Biochemist: How does a binder grip a largely helical surface where greasy side chains lie among charged and polar ones? The target is an actinomycete ArsR-type helix-turn-helix protein.

Target: MADSSDPRVADLGTAKALANPVRQRILRELDLVTEATSTTLAERLGMTTGATSYNLRVLAKYGLVEEVSELARGRERWWRKVRVDIRLGPTRDEQVKATVDQLNQLWLSQDIELFTRFRQQQARMGEWGDAMPYSRGSIQVTTAELAAFFEEYLTLLRKYQRDSADTPADARTVHTRFLAFPEPEETG

Starting minibinder: SDPFAHLPPRPRRFFRTLDAGLREAAQIIAEIEEAEDEGDEAKTYRLRQYLDFLLMLISMHISTYLSQ

The two are predicted to dock like this:
Amino acid sequence: MADSSDPRVADLGTAKALANPVRQRILRELDLVTEATSTTLAERLGMTTGATSYNLRVLAKYGLVEEVSELARGRERWWRKVRVDIRLGPTRDEQVKATVDQLNQLWLSQDIELFTRFRQQQARMGEWGDAMPYSRGSIQVTTAELAAFFEEYLTLLRKYQRDSADTPADARTVHTRFLAFPEPEETG
Amino acid sequence: SDPFAHLPPRPRRFFRTLDAGLREAAQIIAEIEEAEDEGDEAKTYRLRQYLDFLLMLISMHISTYLSQ
Repeated sequence: MADSSDPRVADLGTAKALANPVRQRILRELDLVTEATSTTLAERLGMTTGATSYNLRVLAKYGLVEEVSELARGRERWWRKVRVDIRLGPTRDEQVKATVDQLNQLWLSQDIELFTRFRQQQARMGEWGDAMPYSRGSIQVTTAELAAFFEEYLTLLRKYQRDSADTPADARTVHTRFLAFPEPEETG
Repeated sequence: SDPFAHLPPRPRRFFRTLDAGLREAAQIIAEIEEAEDEGDEAKTYRLRQYLDFLLMLISMHISTYLSQ
């Protein structure tokens, strides 16, 4: 699947495929290089080609990565991430919840590592060192309007999630995180 | 040396990440104090935003770990 148009709520299999340190490292590398072979990924990650190939096949089974046949040369297989909107909704299934918590832990660990490295490199990054927009605000919405707002936000993100052929050569990956929460009731 | 090398893999990863995050937070706090001493309000404001974000990540890292 070259492009995902619909959100996916994580099922157990997909959550397990994502909640693995090695597979998270593969996915992060594919964000950086767009397409790669098992050999290239193994070299970058300090892994065997066999281990890398196995983990790519697990990710492919759940539609998280795909082969790029137009880049194939000889026996080389090229891989890329599938663009997919995976949502971690509430669940009463304890096994799904535990797996999602493991995934959240891996994502938080990655974000701390990435932000720490950004901070340490910031003075050497030229204009990119100042490229961290920050905004505080509030909106007044119904629950239906909030859901619509979030879908518009994701549509805006998809405008900048382009195929490599349409991505400017000087583009850099920018990590985005969205969090909103409703005003709580006053106590007492 | 790695003070967490003796731990099982899950707590080892947790404490390595926490340690790295807390060290960076301490660095940012030191930079804020320096910027305040220099009267650089724009830099102070920017550094406080960085610190707020990092402390949020650290807090979520801790709470997610304890919920497992």

Structural biologist: It has to bury the grease without stranding the charges. Every structure here is computed, as is every verdict on whether binding rises, falls or holds.

Biochemist: What about A20G/Q27L? Binder A20 and Q27, both in helix 1, only graze target T116 and R119, respectively.

Structural biologist: Predicted affinity is far lower, and no reliable complex emerges. Glycine may loosen the helix, but either swap could be responsible.

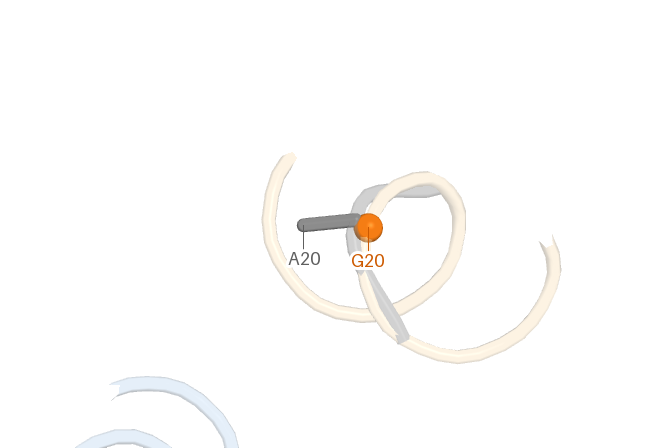
A20G laid onto the earlier pose, with no target residue near enough to draw; close-ups show old side chains gray, new ones orange and target residues blue. The close-ups each come from a single predicted structure, whose polar contacts are dashed; a bond that most other predictions lack is treated as absent in the text.

Biochemist: And A20P/E24L/Y50F/T64Y? Besides A20, that changes E24, salt-bridged to target R119; Y50, hydrogen-bonded to target Q122; and T64, against target N104 and Q105.

Structural biologist: This is a much poorer predicted binder, with no dependable pose. Proline disrupts helices, and the salt bridge and hydroxyl go too, so the suspects are inseparable.

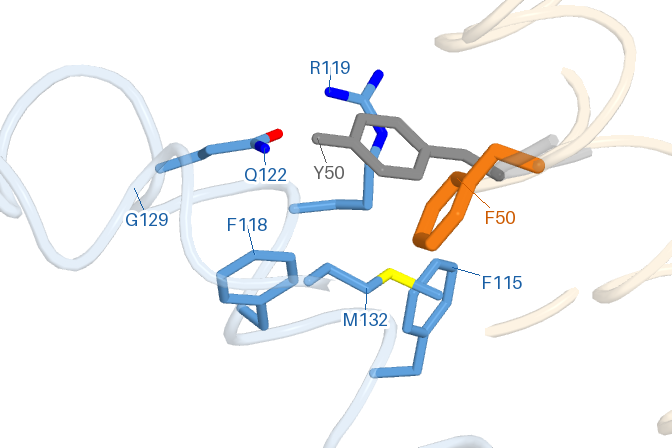
Y50F laid onto the earlier pose, near target F115, R119, Q122 and M132.

Biochemist: Take A20L/L54M. A20 skims target T116, while L54, in helix 2, rests on target F115.

Structural biologist: Predicted affinity is higher, making this the incumbent. Binder L20 lies against E113 and T116, and M54 spans I112, F115 and T116. The longer nonpolar side chains probably fill spare room, though their shares are unknown.

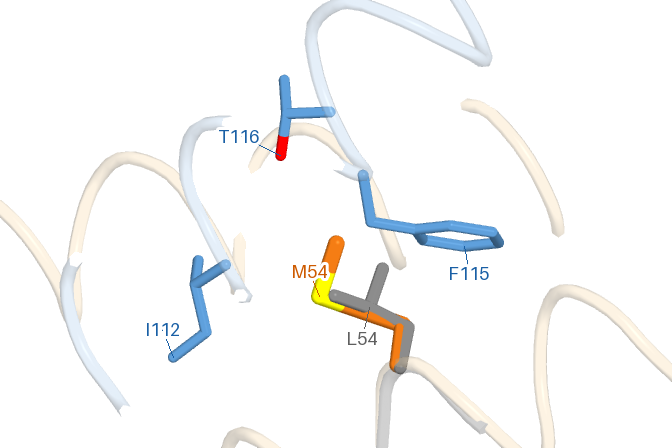
L54M with target I112, F115 and T116.

Biochemist: What of Q49I/M60W? In helix 2, Q49 meets target Y134 and M60 meets target L108.

Structural biologist: It is a poorer predicted binder than the incumbent. I49 keeps Y134, and W60 adds target L179 to L108, so the contacts don't explain the decline.

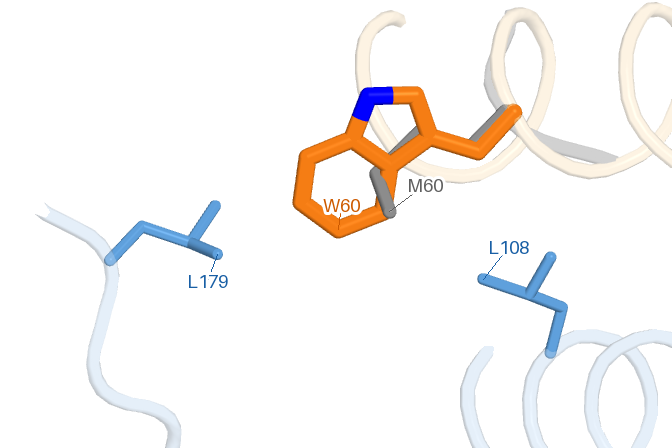
M60W with target L108 and L179.

Biochemist: Then H61F? This helix 2 histidine hydrogen-bonds to target Q105 and sits against S109 and I112.

Structural biologist: That makes a better predicted binder and a new incumbent. F61 gives up the side-chain hydrogen bond, keeps the backbone one and reaches target L108, although binder R13 leaves target P21. A nonpolar ring likely suits the leucine and isoleucine there.

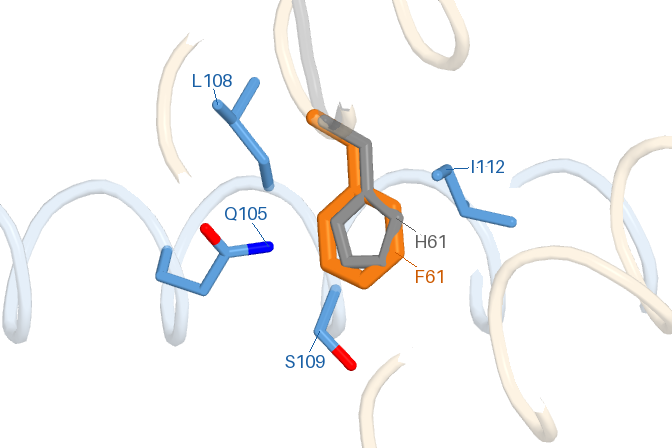
H61F with target Q105, L108, S109 and I112.

Biochemist: Consider F53Y/I58L/F61L/Y65F. F53 covers target F115 and M132, I58 brushes I112, F61 has the contacts you just described, and Y65 leans on Q105.

Structural biologist: Predicted affinity is about unchanged, so the incumbent stays. Y53 loses M132, L58 still brushes I112, L61 keeps only I112, and F65 scarcely reaches Q105. Binder R13 finds target L106, but the contacts don't really explain this tolerance.

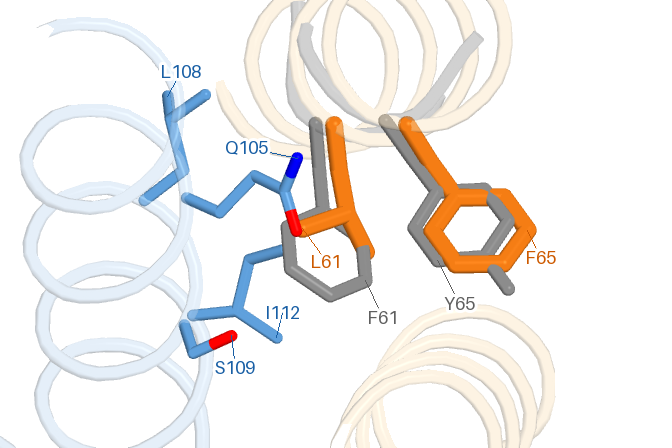
F61L and Y65F with target Q105, L108, S109 and I112.

Biochemist: How about Y50L? That helix 2 tyrosine nestles among target F115, R119, Q122 and M132, hydrogen-bonding to Q122.

Structural biologist: Predicted affinity is lower. Leucine retains F115 and M132 but misses R119 and Q122, suggesting that it serves only the greasy half of this spot.

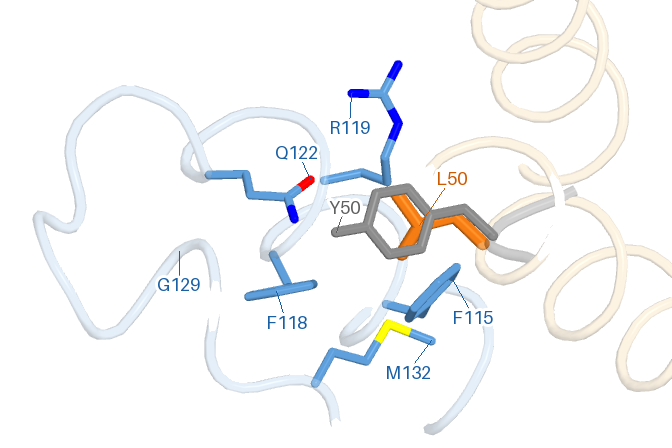
Y50L with target F115, R119, Q122 and M132.

Biochemist: And E24K? The helix 1 glutamate lies against target T116 and pairs with R119.

Structural biologist: The design is a far poorer predicted binder. K24 keeps only T116, and binder I28 also loses R119. Replacing a salt bridge with like charges is the probable cause, and a new hydrogen bond from binder D52 to target Y134 doesn't compensate.

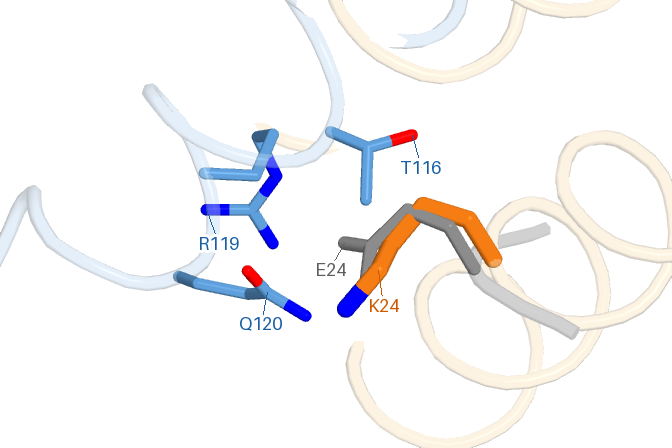
E24K with target T116, R119 and Q120.

Biochemist: What does F61Y do? The phenylalanine contacts target Q105, L108, S109 and I112.

Structural biologist: Predicted affinity holds roughly steady, and F61 stays. Tyrosine makes the same contacts, so the ring apparently does the work while the hydroxyl is tolerated.

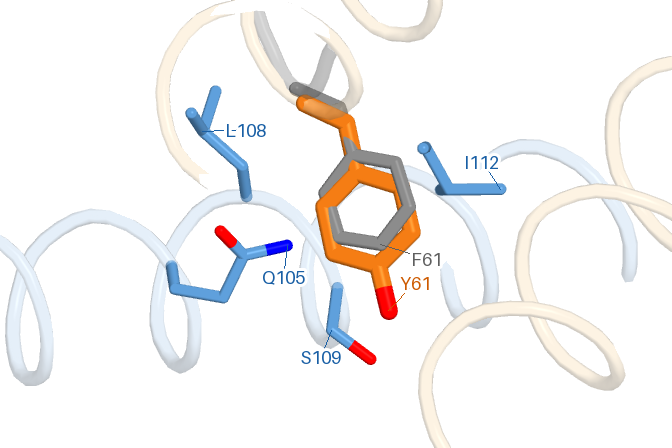
F61Y with target Q105, L108, S109 and I112.

Biochemist: Now L20E/L47F. L20 rests on target E113 and T116; L47, in helix 2, just grazes R119.

Structural biologist: Predicted affinity is much lower, without a credible pose. Glutamate beside E113 may be repelled, or the larger F47 may crowd its surroundings.

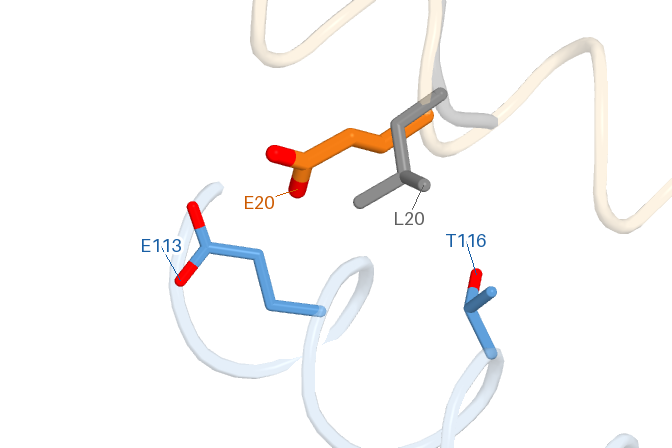
L20E laid onto the earlier pose, beside target E113 and T116.

Biochemist: What about F14R/I58V/F61E/Q68Y? F14 skims target Q105, I58 skims I112, F61 sits by L108 and I112, and the terminal Q68 hydrogen-bonds to the backbone of D101.

Structural biologist: It is a far poorer predicted binder, and its placement is uncertain. Burying E61 against nonpolar residues would plausibly be costly, but the other swaps may contribute.

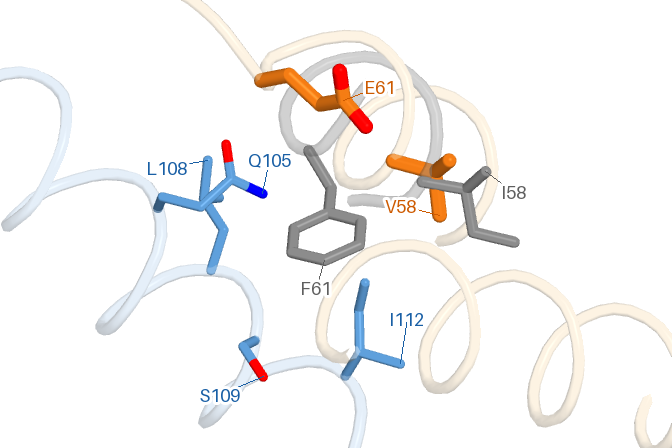
F61E and I58V laid onto the earlier pose, near target Q105, L108, S109 and I112.

Biochemist: And D37A/A42R/Y45R/L66R? D37 is in helix 1, A42 and Y45 in helix 2, and L66 in the tail; none touches the target consistently.

Structural biologist: This better predicted binder becomes the incumbent. Only R66 gains steady contact, a salt bridge with target D101. Elsewhere, binder D52 hydrogen-bonds to Y134, while M54 loses T116, Y65 loses Q105 and F61 loses its backbone hydrogen bond. The bridge may help, as may more positive charge facing an acidic target, but no swap is isolated.

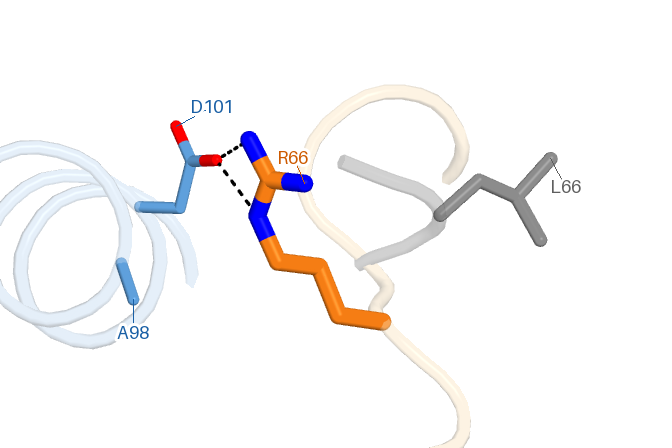
L66R with target A98 and D101, the old binder laid onto the new pose.

Biochemist: Take Q49M/F61A. Q49 touches target Y134, and F61 still covers Q105, L108, S109 and I112.

Structural biologist: Predicted affinity is lower. M49 keeps Y134, but A61 hardly reaches the target, and the D52 contacts and R66 salt bridge disappear. Space left by the ring is a likely cause, though Q49M may matter too.

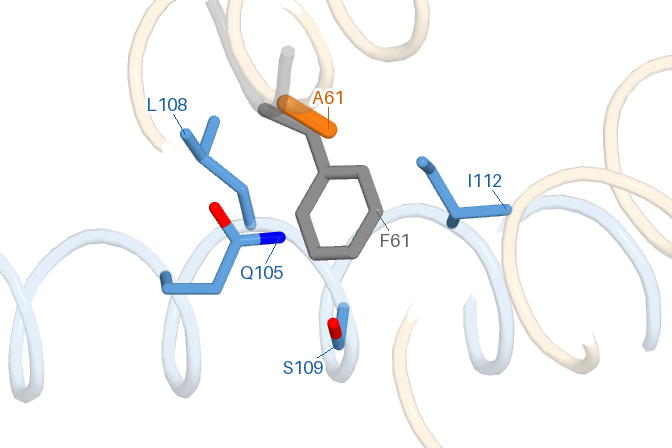
F61A with target Q105, L108, S109 and I112.

Biochemist: What about Y50K, replacing the tyrosine among target F115, R119, Q122 and M132?

Structural biologist: That gives a poorer predicted binder. Lysine touches F115, R119 and M132 and even hydrogen-bonds to Q122, but binder R46 loses a salt bridge with target D130. Since leucine also falls short, the broad ring probably matters, and lysine's charge may sit badly near R119.

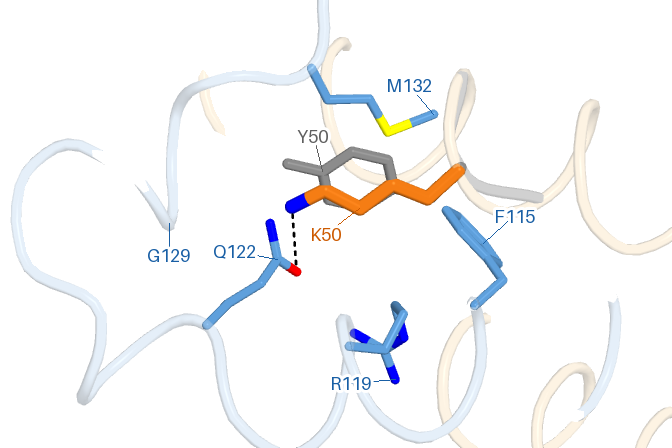
Y50K with target F115, R119, Q122 and M132.

Biochemist: And L57A? That leucine, in helix 2, lies against target D111 and I112.

Structural biologist: Here predicted affinity is lower. Alanine keeps I112 but not D111, presumably leaving a gap in the middle of the interface.

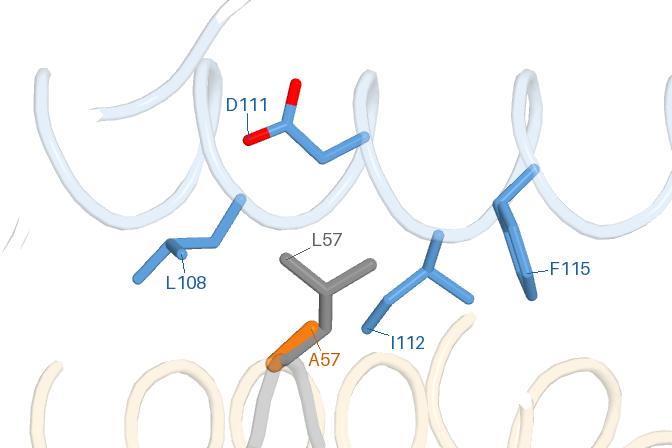
L57A with target L108, D111, I112 and F115.

Biochemist: Consider R10H/F14Y/I28T/D52K. R10 has no steady partner, F14 skims target Q105, I28 rests on R119, and D52 hydrogen-bonds to Y134.

Structural biologist: The result is a much poorer predicted binder. H10 grazes Q105, Y14 settles against it, and T28 hydrogen-bonds to R119, while K52 nearly loses Y134. That loss may contribute, but the contacts don't account for so large a drop.

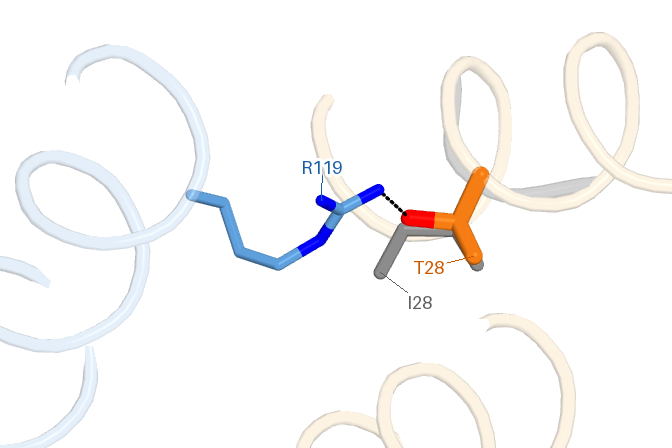
I28T with target R119.

Biochemist: Which design is best overall?

Structural biologist: The incumbent, carrying A20L/D37A/A42R/Y45R/L54M/H61F/L66R. Its predicted affinity is far higher than the start's, and its interface is modelled with confidence.

Its sequence: SDPFAHLPPRPRRFFRTLDLGLREAAQIIAEIEEAEAEGDERKTRRLRQYLDFMLMLISMFISTYRSQ

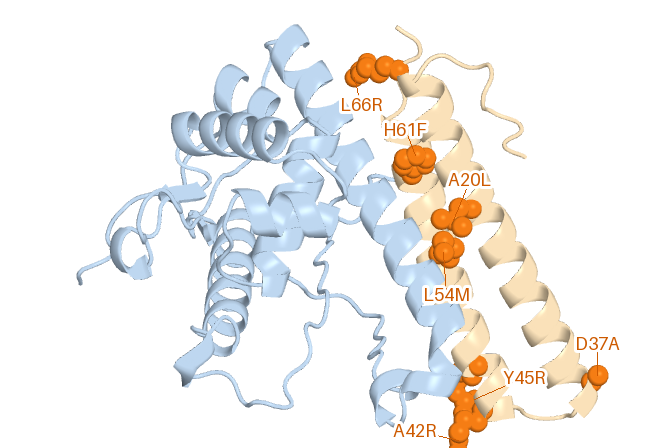
The final complex, target pale blue and binder pale orange, with side chains that differ from the start as orange spheres.

Biochemist: So what does this target want?

Structural biologist: The predictions favor well-filled nonpolar packing along target L108, I112 and F115, supplied by binder F53, M54, L57, M60 and F61. Single swaps support phenylalanine or tyrosine at 61, leucine over alanine at 57, and tyrosine over leucine or lysine at 50, although leucine at 61 is tolerated alongside other changes. Around that core, they favor an acid at 24, which joins binder E31 in pairing with target R119. L20 with M54, and R66 near target D101, have support only within combined swaps.

The clearest things to avoid are positive charge at 24 and trimming 50 or 57. Glycine, proline or glutamate at 20, and alanine or glutamate at 61, are suspect too, though they appear only with other swaps.